This target is a VOC (vicinal oxygen chelate) domain-containing protein from Candidatus Magasanikbacteria, and the sequence used here may be one domain of it. VOC proteins form a large superfamily, many of whose members are metal-dependent enzymes.

Target sequence: MTGLETHITSPTTFLDKLFSSLAEVHIDVSNFFLDHICYRVETTEEYERYKNMLADYGTLLSETTVSGRLISTYKLHEPIVYKDRHIPLLELPSPKPGKHYDSGLEHAEFVIDTSFENFMAMYPEVQFETKDLQKEINPDIRISFDGYSVKFHQQSLEDVITFEQSQ

The binder is a 76-residue helical miniprotein. Mutations are tried on it one small set at a time, always on the best design so far.

Starting design: SEAAERLIDEFIDALLKLMRVPADPRLRERLREAFRAALRGSSPANRRADLMRAAFRILREHRREESERSQEGGRQ

Predicted structure:
């Protein structure tokens, strides 16, 4: 067994589906930075196993409690390459209490350069999920597809973590 | 206090640089006002988190206003 892809399945297959879904709803992300992808795990035990494994492939930037459970963020030693994109971070959330998750790559997040309101207004037929606009730090909006989602936030996760830790 | 104002200004400088937001006197003043309010209501243990929350609130408002201005002002 070699490489990160042995553990997290093919990122290329995941991203091909994700970009196809965005194209179907006519969302153009060509100018937006894809700053991280998220790998979900089913159990707290799997979370701990994946943290230990990811230490071989990246540096732990942050592990914090978010919505009642731990989320780890890794800066990859070698970014995930997808076409001309270099994706620097992998996010690993532990499961929320009482929720079931299938293990696997589940979402990607893009940095937008407009207000959320203007972004959503550009795509009036898309059903955005807006509950996370209530987050006080780096709020996001989401589009759910079958088995995965795409999120949009206004600051890259690495920049938020770096600023938070520098002060 | 003078030390608190230095902290606020350093926090603003680091924020705008790291988040790649162009410096703008109105934005700076809004950040100062929000940070003063946050510091008045926070304990030392919560100070960083309270400043982060205030920062993101002001930045989100600023980006909404910039988006509205771009839609309206591009026809000059």

The site on the target centres on a helix that carries Asp159, Val160, Thr162, Phe163 and Glu164. Around it lie Gln154, Gln155 and Gln167, the loop residues Glu136, Ile137 and Asn138, and a stretch from Ile112 to Asn118. Phe163, Val160 and Ile137 offer greasy surface, while Asp159, Glu136, Asp113 and Glu117 bring negative charge.

The binder meets this site with its first and third helices. On helix 1, Phe11, Leu15, Leu18 and Met19 gather around target Phe163. On helix 3, Met52 and Phe56 continue the greasy contact, Arg53 pairs with target Glu136, and Arg63, Ser67 and Gln71 run along the polar edge. Arg20, in the loop after helix 1, pairs with target Asp159.

Every structure and every effect on binding described here is computed by a model that predicts the complex and judges its interface; none of it is measured.

## Variant 1: Leu18Ile, Arg48Phe, Arg63Glu

Leu18, on helix 1, rests against target Thr162 and Phe163. Arg48, at the start of helix 3, lies along target Gln167 and hydrogen-bonds to the backbone of Glu164 and Gln167. Arg63, further down helix 3, touches target Gln154. The three mutations together exchange one greasy side chain for another, put an aromatic ring in place of a charge, and reverse a second charge.

The result is a predicted loss, and the starting design stays the best so far. The model finds no reliable placement for this variant, so its new contacts can't be read. Losing two positive charges beside a site rich in acidic residues may contribute, but the three mutations can't be separated.

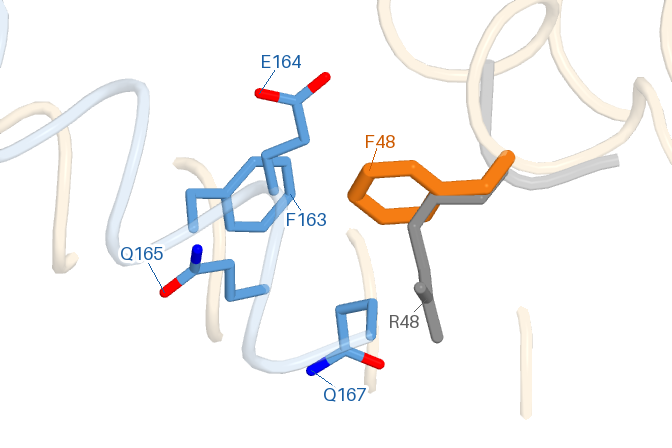
Arg48Phe laid onto the earlier design's pose, with the old side chain gray, the new one orange and target residues Phe163, Glu164, Gln165 and Gln167 blue. Only one of the repeated predictions is pictured each time, with dashes for its possible hydrogen bonds; the text goes by what most predictions agree on, which may be fewer bonds.

## Variant 2: Arg63Gly

Here Arg63 changes alone. Its long side chain lies against target Gln154, and glycine replaces it with no side chain at all.

This too is a predicted loss, and the best design so far is unchanged. No dependable pose emerges. The likely reason is size: glycine can't reach the target from this position, and it also tends to loosen a helix.

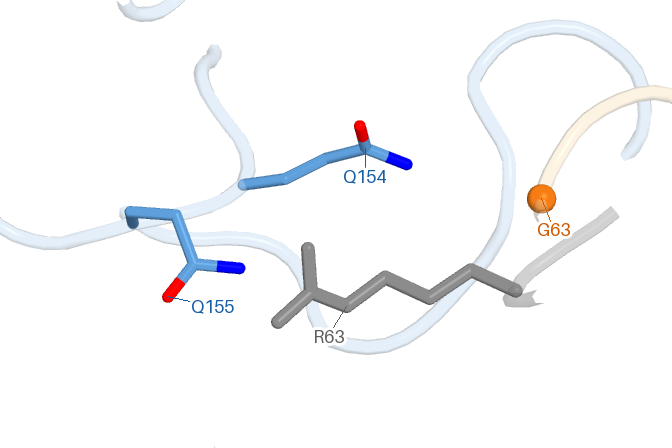
Arg63Gly beside target residues Gln154 and Gln155.

## Variant 3: Ser67Asp

Ser67 sits near the end of helix 3, where it touches target Asn118 and hydrogen-bonds to the backbone of target Ser115. Aspartate is somewhat longer and carries a negative charge.

The model gives this mutation a large predicted gain, and it is carried forward as the new best design so far. Asp67 keeps the hydrogen bond to the backbone of Ser115, adds another to Ser115 itself, and now also touches Thr114 and Ser115. Nearby, binder Arg63 gains a hydrogen bond to the backbone of target Thr114, while Arg48 loses its bond to the backbone of Glu164. A longer side chain that accepts hydrogen bonds probably suits this polar patch better than serine does.

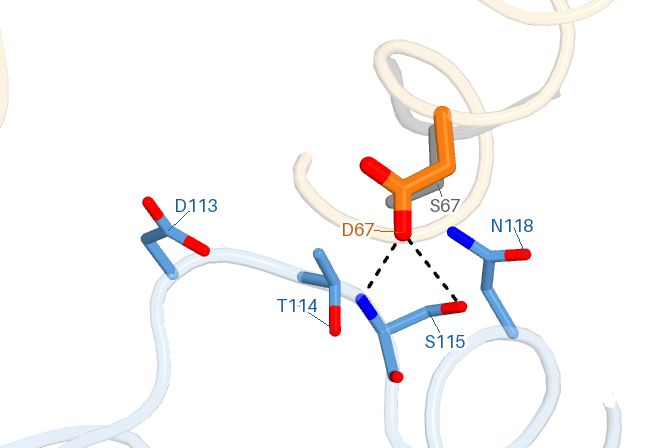
Ser67Asp facing target residues Asp113, Thr114, Ser115 and Asn118.

## Variant 4: Arg53Asn

Arg53, in the middle of helix 3, forms a salt bridge with target Glu136 and lies against it. Asparagine is polar but shorter and uncharged.

A large predicted loss follows, and the mutation is dropped. The model no longer places the complex with any confidence. Asparagine can't form the salt bridge to Glu136, which is the simplest explanation.

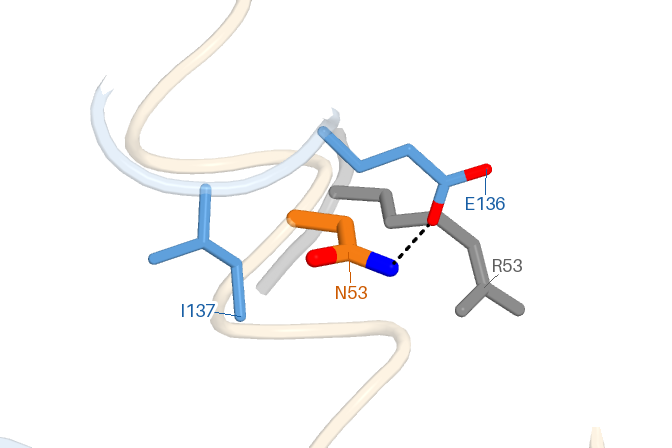
Arg53Asn near target residues Glu136 and Ile137.

## Variant 5: Arg20Lys, Val21Ala, Gln71Tyr

Arg20 makes a salt bridge with target Asp159. Its loop neighbour Val21 only grazes target Gln155. Gln71, close to the end of helix 3, hydrogen-bonds to target Asn118. The mutations keep the charge at 20, trim the side chain at 21 and place a bulky ring at 71.

Together they bring a predicted loss, so the best design so far stands. Lys20 still pairs with Asp159, but Ala21 and Tyr71 have no steady contact with the target. Met19, itself unmutated, lets go of Asp159, Val160 and Phe163. The lost contacts fit the result, though they don't show which mutation is responsible.

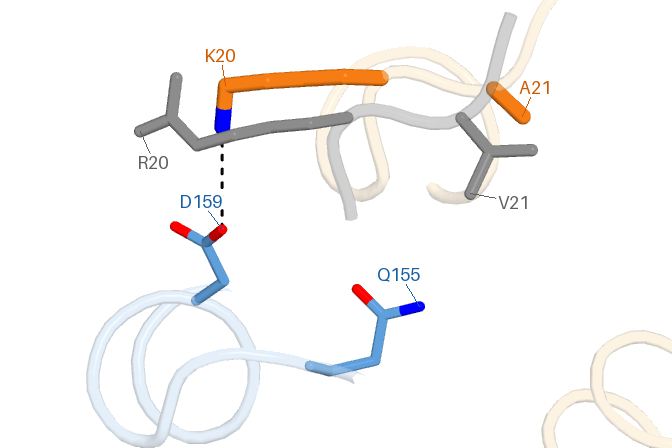
Arg20Lys and Val21Ala near target residues Gln155 and Asp159.

## Variant 6: Ala14Leu, Arg48Asn, Arg63Glu

Ala14, on helix 1, brushes target Phe163 and Gln167. Arg48 lies on Gln167. Arg63 now hydrogen-bonds to the backbone of target Ile112 and Thr114 and touches Asp113, Thr114 and Ser115. This variant enlarges the first side chain, shortens the second and reverses the charge of the third.

The model predicts a large loss, and none of the three is kept. Again there is no trustworthy pose to examine. A glutamate at 63 would sit near target Asp113, where like charges should repel, but the other two mutations may matter as much.

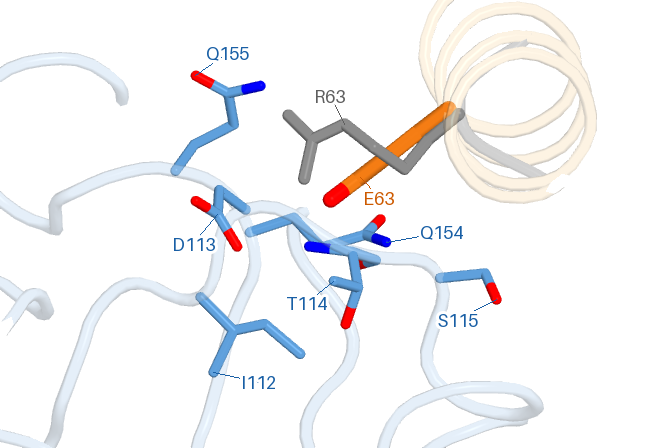
Arg63Glu laid onto the earlier design's pose, near target residues Ile112, Asp113, Thr114, Ser115, Gln154 and Gln155.

## Variant 7: Phe11Leu, Asp67Phe, Gln71Tyr

Phe11 covers target Phe163 and Gln167 from helix 1. Asp67 holds Ser115 through its hydrogen bonds and touches Thr114 and Asn118. Gln71 hydrogen-bonds to Asn118. The mutations replace a ring with a smaller greasy side chain and both polar groups with aromatic ones.

This is a predicted loss, and the best design so far stays in place. Leu11 only skims Phe163 and Gln167, Phe67 keeps just the contact with Asn118, and Tyr71 has no steady partner. Arg63 also loses its hydrogen bonds to the target backbone. Phenylalanine can't replace aspartate's hydrogen bonds to Ser115, which probably hurts, although the share of each mutation is unknown.

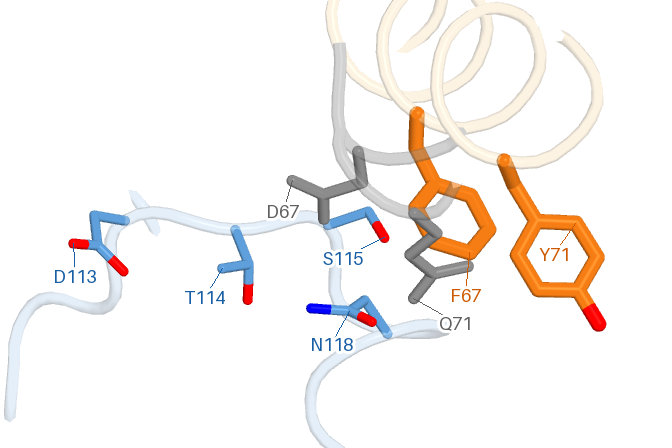
Asp67Phe and Gln71Tyr beside target residues Asp113, Thr114, Ser115 and Asn118.

## Variant 8: Leu15Val, Met19His, Arg63Asn

Leu15 presses on target Phe163. Met19, at the end of helix 1, reaches Gln155, Asp159, Val160 and Phe163. Arg63 keeps its contacts along Ile112 to Ser115. Valine is a modest trim, histidine brings a polar ring, and asparagine is short and neutral.

The prediction is a large loss, and the variant is set aside. The complex has no settled arrangement in the model. Histidine is more polar than methionine and may suit the greasy surface of Val160 and Phe163 poorly, but this set doesn't isolate it.

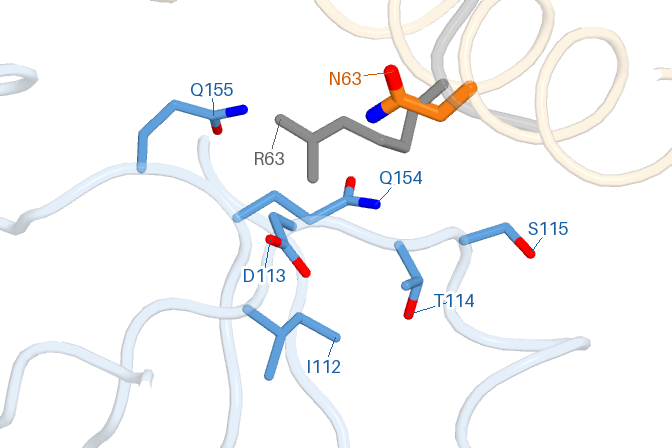
Arg63Asn near target residues Ile112, Asp113, Thr114, Ser115, Gln154 and Gln155.

## Variant 9: Phe56Tyr

Phe56 lies in the middle of helix 3 and touches target Ile137, Asn138, Gln155 and Val160. Tyrosine keeps the ring and adds one hydroxyl group.

That single group comes with a large predicted loss, and Phe56 is retained. The model can't place the variant reliably. The hydroxyl adds both bulk and polarity, and the space beside Ile137 and Val160 may accommodate neither.

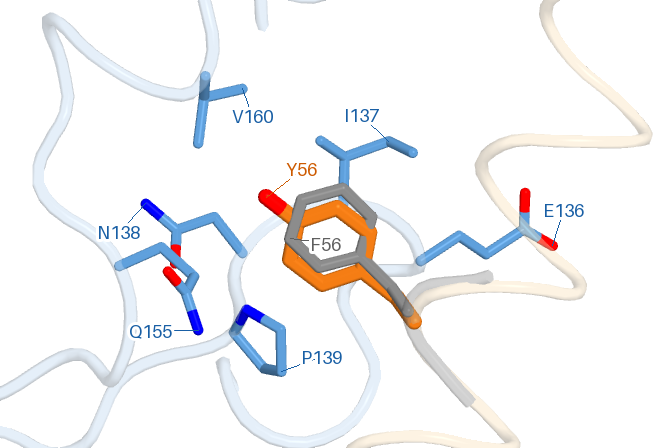
Phe56Tyr among target residues Glu136, Ile137, Asn138, Pro139, Gln155 and Val160.

## Variant 10: Met19Tyr

Met19 makes the same four contacts as before, with Gln155, Asp159, Val160 and Phe163. Here it alone becomes tyrosine, a larger side chain with a ring and a hydroxyl.

Again the predicted loss is large, and methionine stays. No firm pose is available to show where the tyrosine goes. Its polar hydroxyl may be poorly placed against Val160 and Phe163.

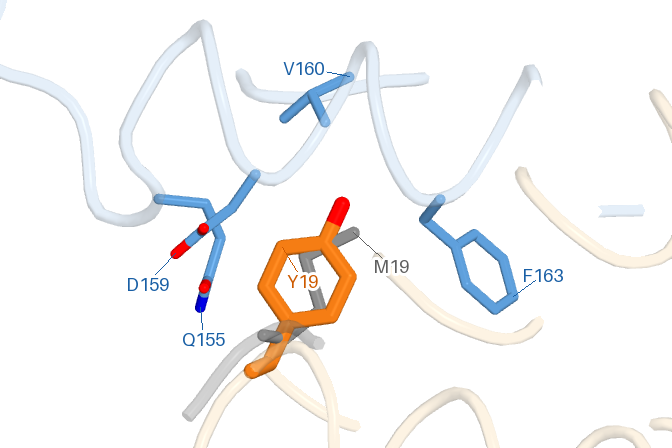
Met19Tyr near target residues Gln155, Asp159, Val160 and Phe163.

## Variant 11: Leu18Val

Leu18 touches target Thr162 and Phe163. Valine is also greasy, but smaller.

The mutation earns a predicted gain and is carried forward, giving a new best design so far. Val18 keeps both contacts and adds one with Asp159, while binder Arg63 now also reaches Gln154. The smaller side chain may let the helix sit a little better here, though the contacts only hint at this.

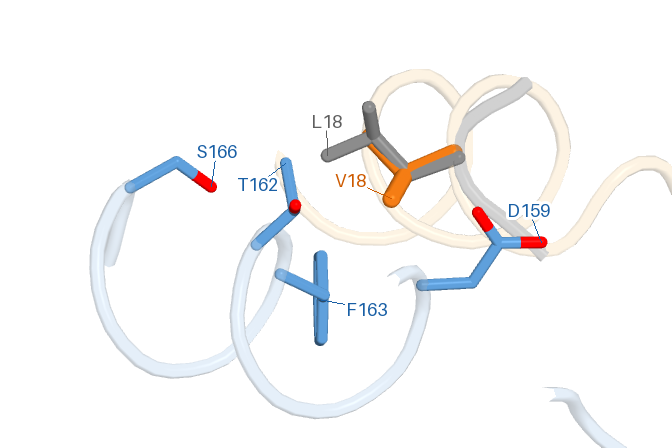
Leu18Val beside target residues Asp159, Thr162, Phe163 and Ser166.

## Variant 12: Phe11Val, Met19Phe, Arg48Lys

Phe11 rests on target Phe163 and Gln167. Met19 touches Gln155, Asp159, Val160 and Phe163. Arg48 lies on Gln167 and hydrogen-bonds to the backbone of Glu164 and Gln167. The mutations shrink the first side chain, turn the second into a ring without a hydroxyl, and keep the positive charge of the third.

The set brings a predicted gain, and all three mutations join the best design so far. Val11 and Phe19 hold every contact of the residues they replace, while Lys48 keeps Gln167 but not the backbone hydrogen bonds. A purely greasy ring at 19 plausibly suits Val160 and Phe163, but the gain belongs to the set as a whole.

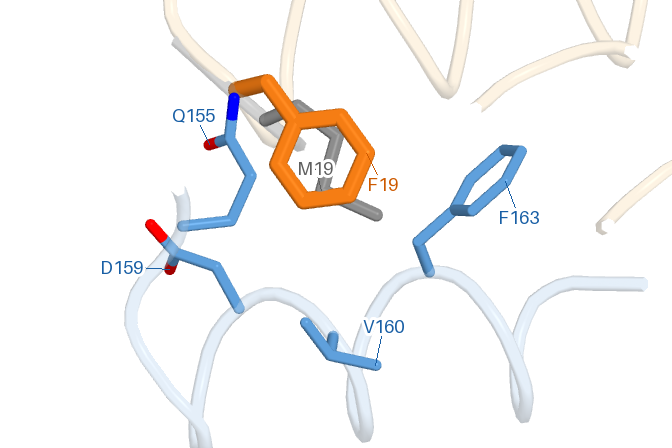
Met19Phe against target residues Gln155, Asp159, Val160 and Phe163.

## Variant 13: Leu59Phe

Leu59, on helix 3, only skims target Gln155. Phenylalanine is larger and aromatic.

The outcome is a predicted loss, and Leu59 remains. Phe59 finds no steady contact of its own. Arg60 gains a salt bridge with target Glu117 and touches Phe116 and Leu133, yet Val11, Ala14 and Phe56 each lose a contact with the target. The extra bulk may shift the helices slightly, at the expense of the greasy core.

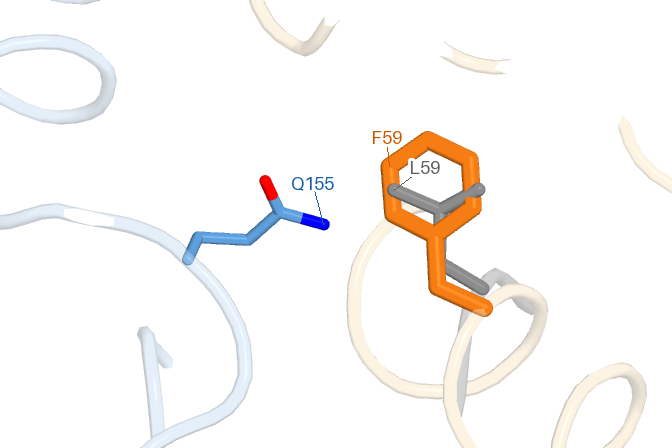
Leu59Phe near target residue Gln155.

## Variant 14: Ala3Glu, Arg53Lys, Glu66Arg

Ala3 and Glu66 have no steady contact with the target. Arg53 forms the salt bridge with target Glu136 and also touches Ile137. The mutations add a negative charge at 3, exchange one positive side chain for another at 53, and reverse the charge at 66.

The model sees practically no change, so the set isn't adopted. Lys53 keeps the salt bridge and both contacts, and Arg66 gains a hydrogen bond to the backbone of target Asp113. Lysine's matching charge and similar length probably explain why Glu136 remains satisfied.

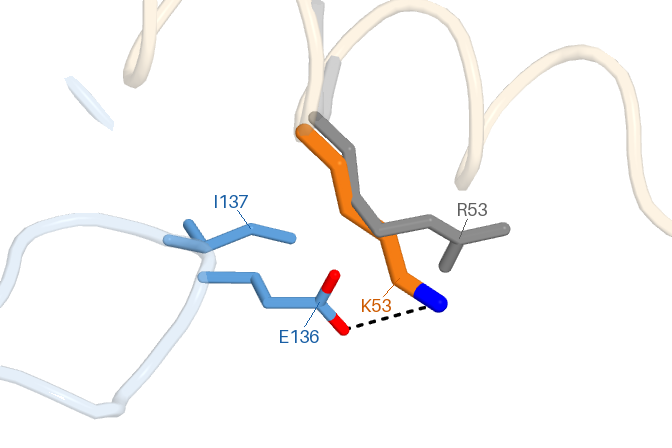
Arg53Lys facing target residues Glu136 and Ile137.

## Variant 15: Arg53Gly, Leu59Ala, Arg64His

Arg53 again holds Glu136 and touches Ile137. Leu59 grazes Gln155, and Arg64 lightly meets target Ser115 and Glu117. All three mutations shorten the side chain, and the first removes it.

A large predicted loss results, and the best design so far is kept. Gly53 hardly reaches Glu136 or Ile137, and Ala59 has no steady contact. His64 does settle on Glu117, and Arg60 forms a salt bridge with the same residue. The missing salt bridge to Glu136 is the likeliest cause, although the other mutations may add to it.

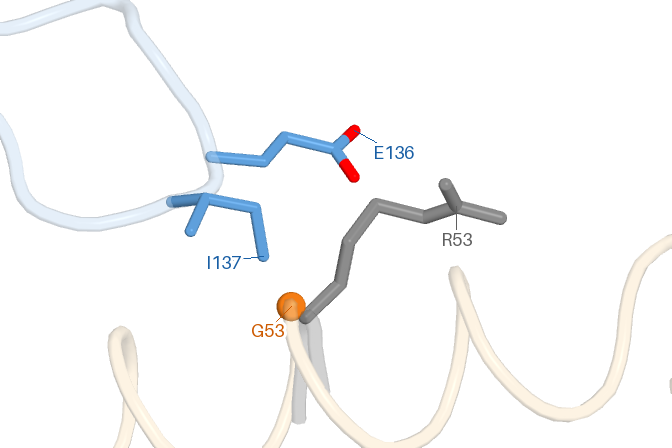
Arg53Gly beside target residues Glu136 and Ile137.

## Variant 16: Leu15Val

Leu15 presses on target Phe163 from helix 1, and valine now replaces it alone.

The prediction is essentially level, so leucine stays. Val15 still covers Phe163, and Arg64 picks up a salt bridge with target Glu117. Both side chains are greasy, which probably makes them nearly interchangeable here.

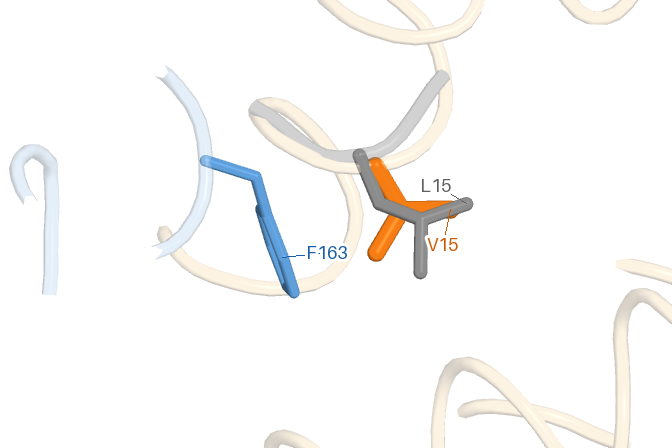
Leu15Val against target residue Phe163.

## Variant 17: Glu61Gln

Glu61 is on helix 3 but has no steady contact with the target. Glutamine has nearly the same shape without the charge.

No real difference is predicted, and the mutation isn't carried forward. Gln61 doesn't touch the target either, though Arg64 again forms a salt bridge with Glu117. A position away from the interface has little direct influence on it.

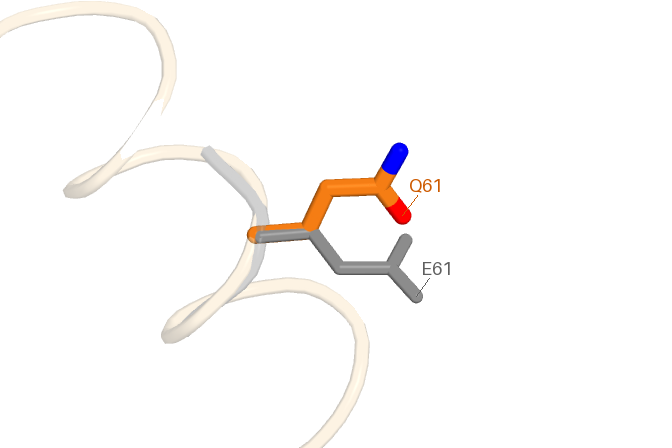
Glu61Gln on helix 3, with no target residue close enough to be drawn.

## Variant 18: Arg63Met

Arg63 hydrogen-bonds to the backbone of target Ile112 and touches Asp113, Thr114, Ser115 and Gln154. Methionine is long and flexible too, but has no charge.

The two designs come out about equal, and arginine is retained. Met63 gives up the hydrogen bond and the contact with Ser115 but still touches Asp113, Thr114 and Gln154. Its length probably preserves enough contact to make up for the missing charge.

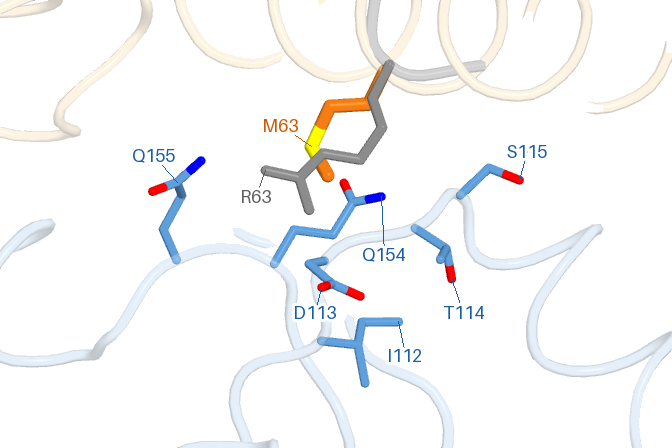
Arg63Met near target residues Ile112, Asp113, Thr114, Ser115, Gln154 and Gln155.

## The best design overall

The best design overall is the one reached with variant 12. It carries Phe11Val, Leu18Val, Met19Phe, Arg48Lys and Ser67Asp, and its predicted gain over the starting design is large.

Final design: SEAAERLIDEVIDALLKVFRVPADPRLRERLREAFRAALRGSSPANRKADLMRAAFRILREHRREEDERSQEGGRQ

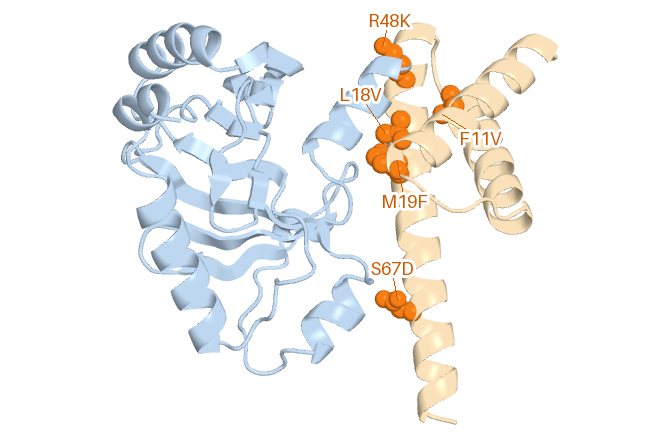
The whole final complex, with the target pale blue, the binder pale orange and the side chains that differ from the start shown as orange spheres.

## What this target wants from a binder

The predictions favor a greasy core around target Phe163, built from positions 11, 14, 15, 18 and 19 on helix 1 and 52 and 56 on helix 3. Valine does well at 18 and is as good as leucine at 15. Position 19 accepts phenylalanine as part of a favorable set, but tyrosine there is predicted to cost a great deal, as it is at 56. Rings at these two positions are best left without a hydroxyl.

Around that core, charge and reach matter. Position 53 needs a long, positive side chain for Glu136: lysine serves within a neutral set, while asparagine alone and glycine within a set go with large predicted losses. At 20, arginine or lysine can pair with Asp159. Lysine is compatible with a gain at 48, though its own share is unknown.

Along the polar edge, aspartate at 67 is the clearest single improvement, through its hydrogen bonds to Ser115. Position 63 favors length over charge, since methionine matches arginine and glycine doesn't; glutamate and asparagine appear only in losing sets, so their own effects remain open. Glutamine at 71 keeps a hydrogen bond to Asn118 that tyrosine loses, again only in mixed sets. Extra bulk at 59 is best avoided, and new contacts at the rim, such as salt bridges to Glu117, don't by themselves promise a better design.